# Fitting a minibinder to a CopG family regulator

How does a small protein hold on to a surface of strands and loops where oily side chains lie among charged ones? It has to cover nonpolar patches without crowding them, and find partners for any polar groups it buries. Here the target is a bacterial CopG family transcriptional regulator, and the binder has 67 residues.

Target sequence: MSKHILAILVGKRKETAVNVQKILTGWGCMIKSRLGLHDGTLDKCSESGLIILELVGELEKMEELHRKLELLEDVHAKLVSLTLDK

Starting binder: GVSRKSFAEIAIEAYEEFLEKYKGEKVEKERMFIKRNKNGKIEEITAFFESKDHMERFVEIFLKRLQ

All structures and binding effects here come from computation, not measurement. Each trial makes substitutions in the baseline, the best binder so far.

## The helices and the pairing strand

What is expected from R to F at position 4, F to V at 7, K to Y at 29 and K to Y at 52? Binding is likely impaired. In the baseline, loop residues R4 and K29 touch target L84 and T41, F7 in the first helix covers target I5, I52 and E54, and K52 in the second meets target D39. Valine may cover too little, but the variant has no reliable pose to check.

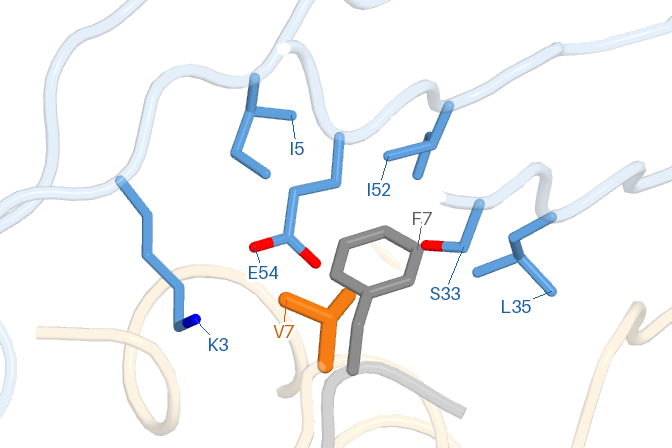
F to V at position 7 near target I5, I52 and E54, with the old side chain gray, the new orange and the target's residues blue. Dashes in these pictures mark polar contacts in a single prediction; a bond that most other predictions lack is treated as absent in the text.

Do A to L at position 11 and I to M at 45 weaken or strengthen the grip? They are predicted to weaken it. Binder A11, in the first helix, and I45, in the second strand, both rest on target L35, and I45 pairs its backbone with target R34 and G36. Longer side chains may crowd this spot, though their placement is uncertain.

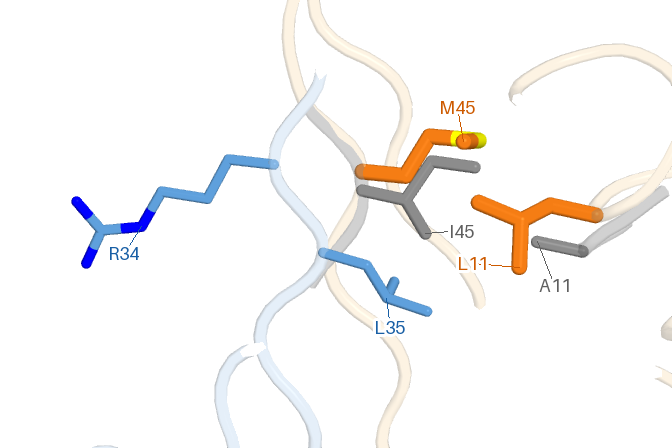
A to L at position 11 and I to M at 45, beside target R34 and L35.

After F to Y at position 49 and V to A at 59, does the binder attach better? No, it is expected to attach less well. Its strand residue F49 lies on target L37, and its helix residue V59 on target L50. An added hydroxyl and a smaller side chain could each spoil oily packing, but no dependable pose emerges.

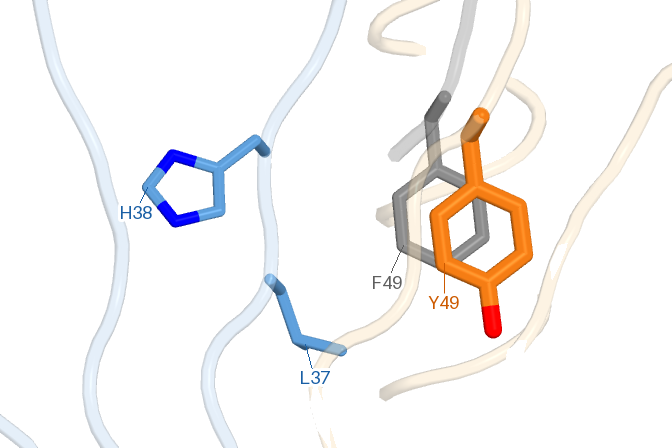
F to Y at position 49, beside target L37 and H38.

What should follow from A to L at position 47 and E to P at 50? Binding is likely comparable. The leucine keeps the strand's backbone bonds to target G36 and H38 and adds packing on target L35 and L37. Loop proline gives up a faint touch on target T41. Elsewhere, binder V2 gains target L84 and binder M55 loses target D39, so the changes may cancel.

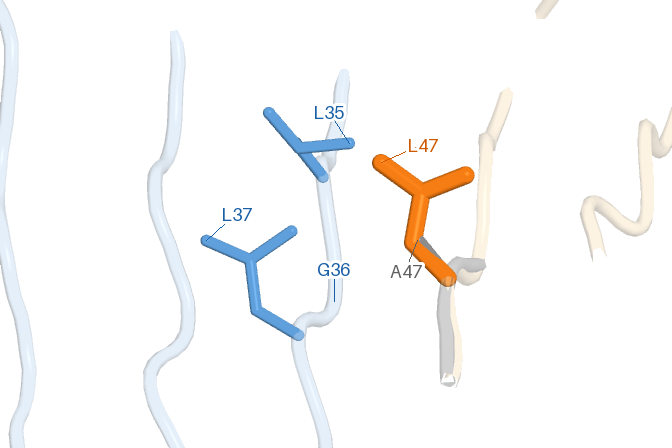
A to L at position 47, beside target L35, G36 and L37.

Is the grip weaker or stronger with R to K at position 4, K to R at 29, I to L at 45 and F to L at 48? The prediction is weaker. Both loop substitutions keep their charge, while the strand loses isoleucine's shape at target L35 and a ring that lay on target H38, T41 and L42. Shape may matter, but the new contacts are unresolved.

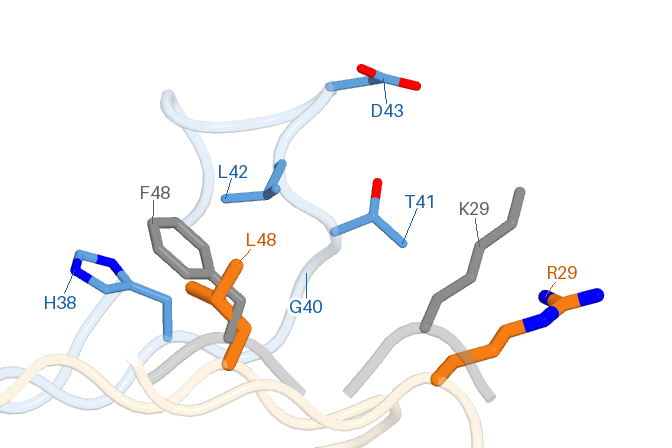
F to L at position 48 and K to R at 29, near target H38, T41, L42 and D43.

Does the binder attach better with R to S at position 4, E to S at 44, I to L at 45 and A to L at 47? No, the model has it attaching less well, in no clear pose. Serine cannot keep the salt bridge from binder strand residue E44 to target R34. Leucine at 47 was tolerated earlier, so suspicion leans toward the other substitutions.

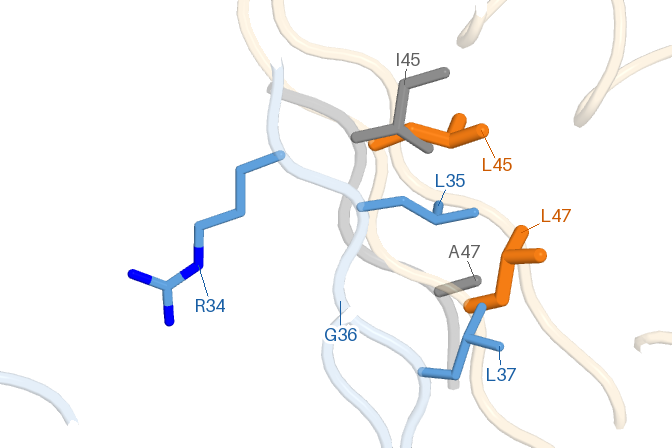
A to L at position 47 and I to L at 45, along target R34 to L37.

What is the forecast for A to W at position 11 and F to T at 49? Binding is likely impaired, and severely. A bulky ring replaces the methyl facing target L35, and a small polar group replaces the ring on target L37. Crowding and lost cover are both plausible, though no trustworthy structure shows either.

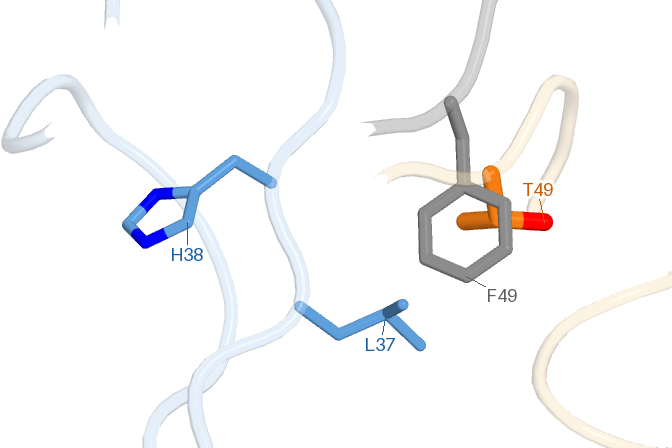
F to T at position 49, beside target L37 and H38.

Do A to V at position 11 and E to D at 44 loosen or tighten the hold? They are predicted to loosen it. Valine adds bulk by target L35, and aspartate keeps the charge but has less reach toward target R34. With the pose in doubt, either could be responsible.

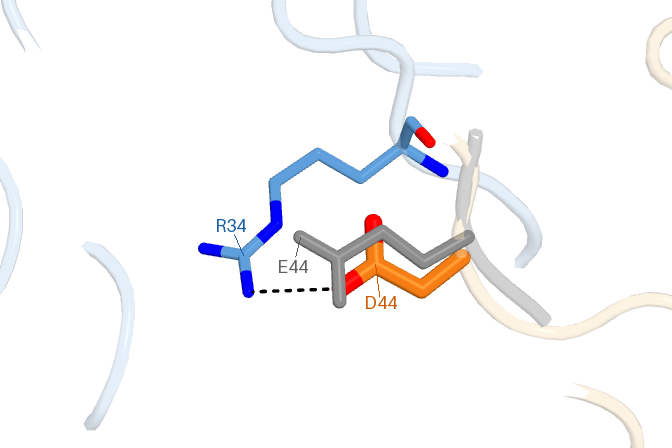
E to D at position 44, beside target R34.

## Around the target's H38

With S to L at position 3 and F to Y at 48, does the binder attach better? Yes, it is predicted to, and this becomes the baseline. Neither residue at loop position 3 makes steady contact. Tyrosine keeps the ring's packing on target H38, T41 and L42, and binder K52 gains a hydrogen bond involving the backbone at target D39. The hydroxyl may suit this partly polar patch, but its effect is not isolated.

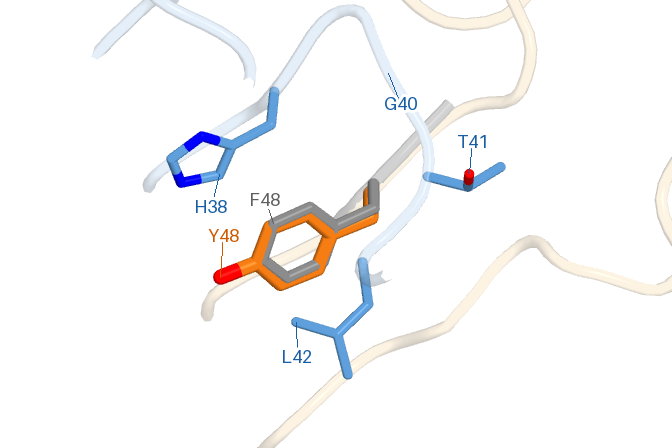
F to Y at position 48, near target H38, T41 and L42.

What is expected of K to V at position 29 and Y to R at 48? Binding is likely impaired, with no settled pose. Valine cannot keep the salt bridge that binder K29 now makes with target D43, and arginine removes the ring from target H38. Together with the earlier leucine, this hints that position 48 prefers an aromatic.

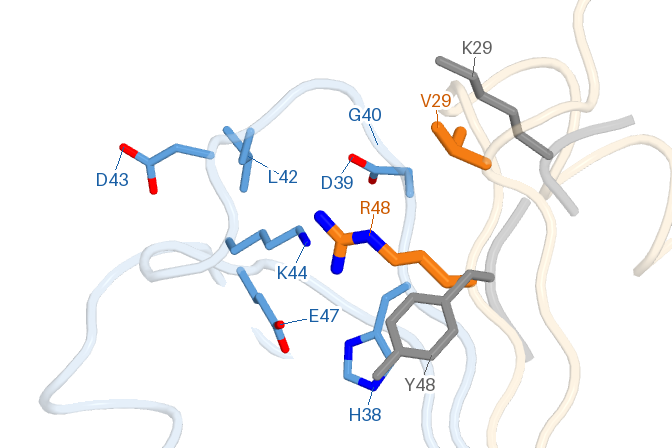
Y to R at position 48 and K to V at 29, near target H38, L42 and D43.

Do F to M at position 7 and T to N at 46 weaken or strengthen the grip? They strengthen it in the model, and both are kept. Methionine retains target I5, I52 and E54, adds S33, R34 and L53, and gains a backbone hydrogen bond with E54. Its flexibility may let it settle between strands. On the binder's strand, asparagine turns threonine's faint touch on target H38 into a hydrogen bond, although binder F58 loses target L35.

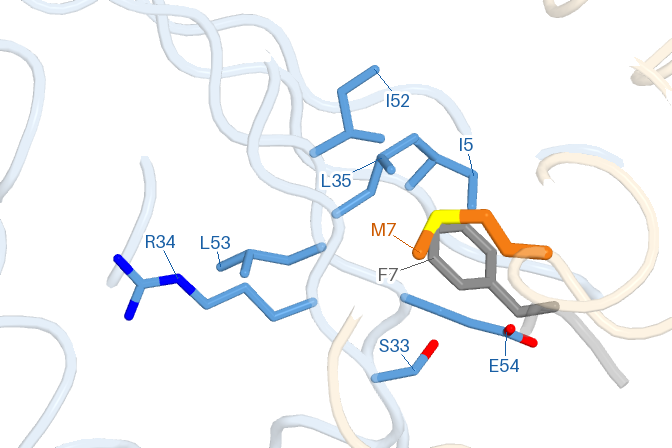
F to M at position 7, among target I5, S33, R34, I52, L53 and E54.

Is attachment better after R to H at position 4, E to T at 43, K to D at 52 and L to K at 66? No, it is predicted to be far poorer. Aspartate loses the hydrogen bond to target D39 and puts like charges together, a plausible penalty. Histidine leaves target M1, and lysine in the second helix loses a slight touch on target I5 and L82. Strand position 43 keeps its backbone pairing with target R34, but binder M7 loses target I5 and its bond to E54.

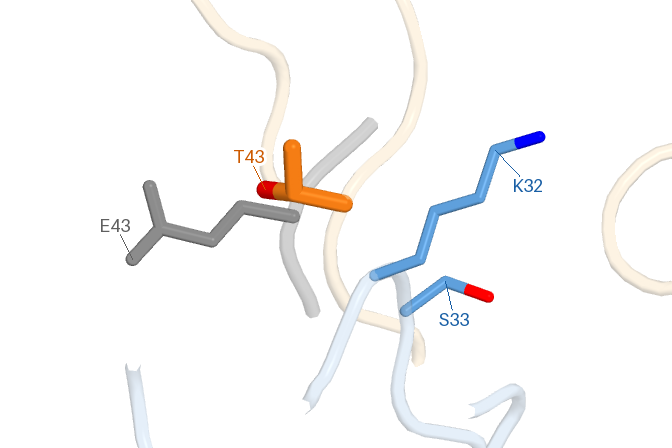
E to T at position 43, near target K32 and S33.

## The oily face and the flanking loops

What should A to I at position 47 and L to F at 63 do? Binding is likely improved, and both join the baseline. Isoleucine preserves the backbone pairing and packs on target L35 and L37. In the second helix, phenylalanine reaches target I52, where leucine had no steady contact. This seems to outweigh binder K29 leaving target T41 and binder K52 losing its hydrogen bond. Leucine at 47 made similar contacts with no net gain, so that packing alone may not suffice.

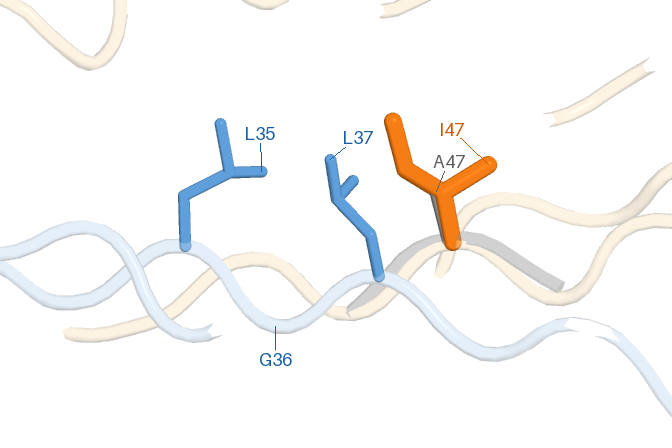
A to I at position 47, beside target L35, G36 and L37.

Do A to F at position 8 and F to V at 58, one in each helix, weaken or strengthen the hold? They are expected to weaken it greatly. The new ring packs on target S33, which alanine only grazed, but valine loses target L37. Despite gains elsewhere, binder M7 again loses target I5 and its bond to E54, suggesting a disturbed fit.

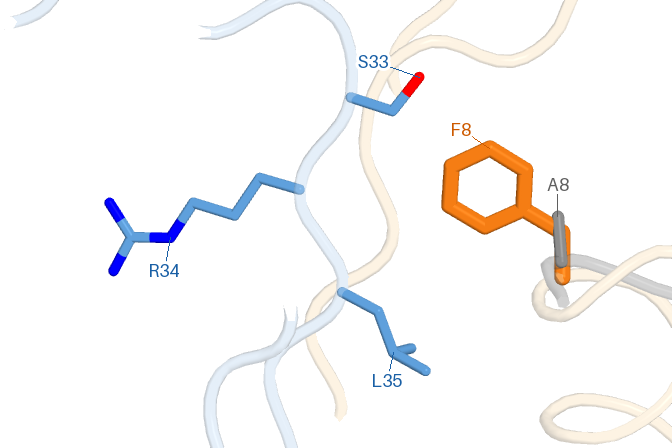
A to F at position 8 near target S33, R34 and L35, with the old binder laid onto the new pose.

Does the binder attach better with L to I at position 3 and K to L at 5? No, about as before, by prediction. Binder L3 by now packs on target M1, K3 and L82 to L84, whereas isoleucine only brushes L84. Loop position 5 keeps its backbone bond to target K3. The contacts do not explain why the lost packing costs so little.

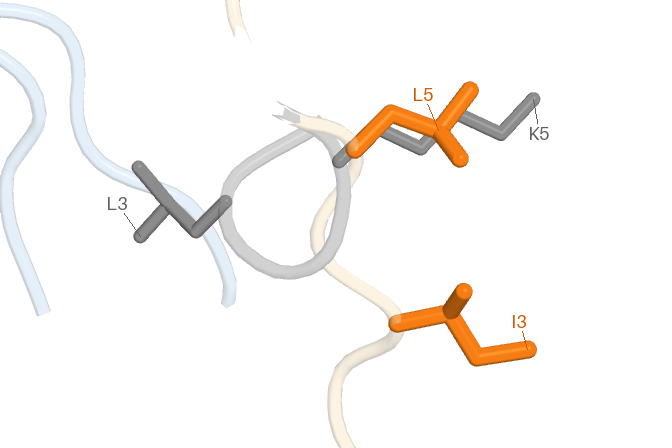
L to I at position 3 and K to L at 5, with the old binder laid onto the new pose and no target residue near enough to draw.

What is expected from G to S at position 1, S to P at 6, E to I at 43 and E to K at 50? Binding is likely improved, and all are carried forward. In the loops, serine and lysine newly graze target L84 and D39 respectively, while proline keeps faint contact with target K3, K32 and E54. Isoleucine retains the pairing with target R34. These small changes explain little, though a stiffer loop, a strand-favoring residue or positive charge near target D39 might help.

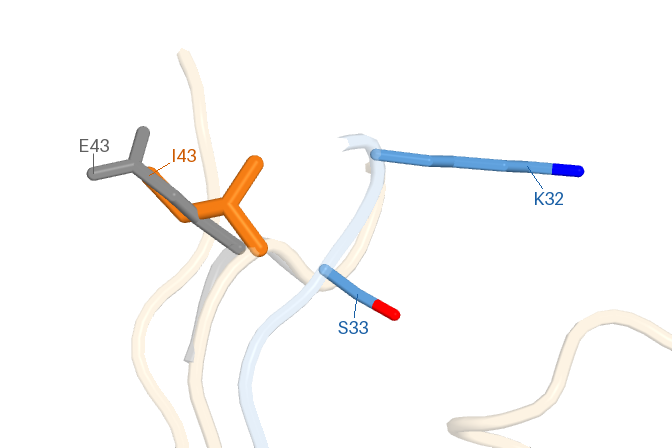
E to I at position 43, near target K32 and S33.

Is the grip weaker or stronger after A to V at position 11, S to D at 51, F to I at 63 and L to M at 66? It is computed to be weaker. Valine still meets target L35 and methionine target I5, but isoleucine loses target I52. Loop aspartate, like serine, grazes target D39, now with a like charge. Some packing appears elsewhere, yet binder M7 loses target I5, R34 and L53, perhaps because valine crowds the helix.

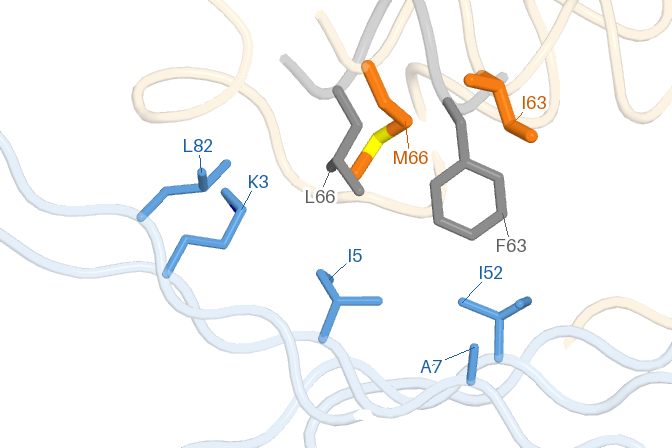
L to M at position 66 and F to I at 63, near target I5, I52 and L82.

## What the target asks of a binder

The best design is the one that gained S1, P6, I43 and K50. It is predicted to bind far better than the start, with a confidently modelled interface.

Final binder: SVLRKPMAEIAIEAYEEFLEKYKGEKVEKERMFIKRNKNGKIIEINIYFKSKDHMERFVEIFFKRLQ

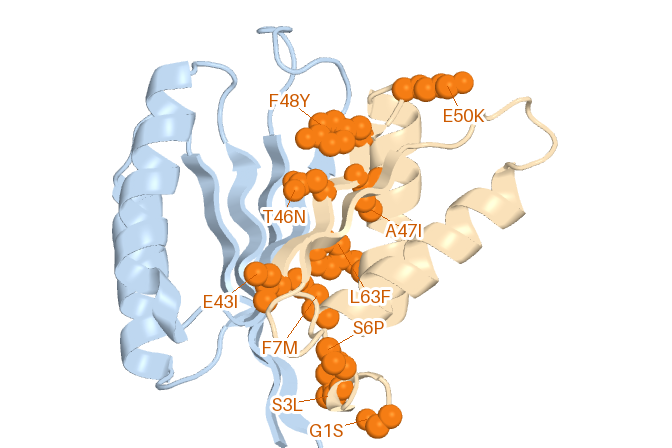
The final complex, with the target pale blue, the binder pale orange and side chains that differ from the start as orange spheres.

The predictions favor a binder strand, positions 43 to 49, that pairs its backbone with target R34, G36 and H38. Binder I45, I47, F49, M55, F58 and F62 supply oily cover for target L35 and L37, while flexible M7, aromatic F63 and L66 cover the patch at target I5 and I52. At the polar rim, the predictions favor binder E44 by target R34, hydrogen-bonding N46 and aromatic Y48 by target H38, and K52 by target D39.

They argue against enlarging binder A11, shrinking the rings at 49 or 58, or placing acidic side chains near target D39. Since the substitutions always come in groups, these preferences remain inferences about each position.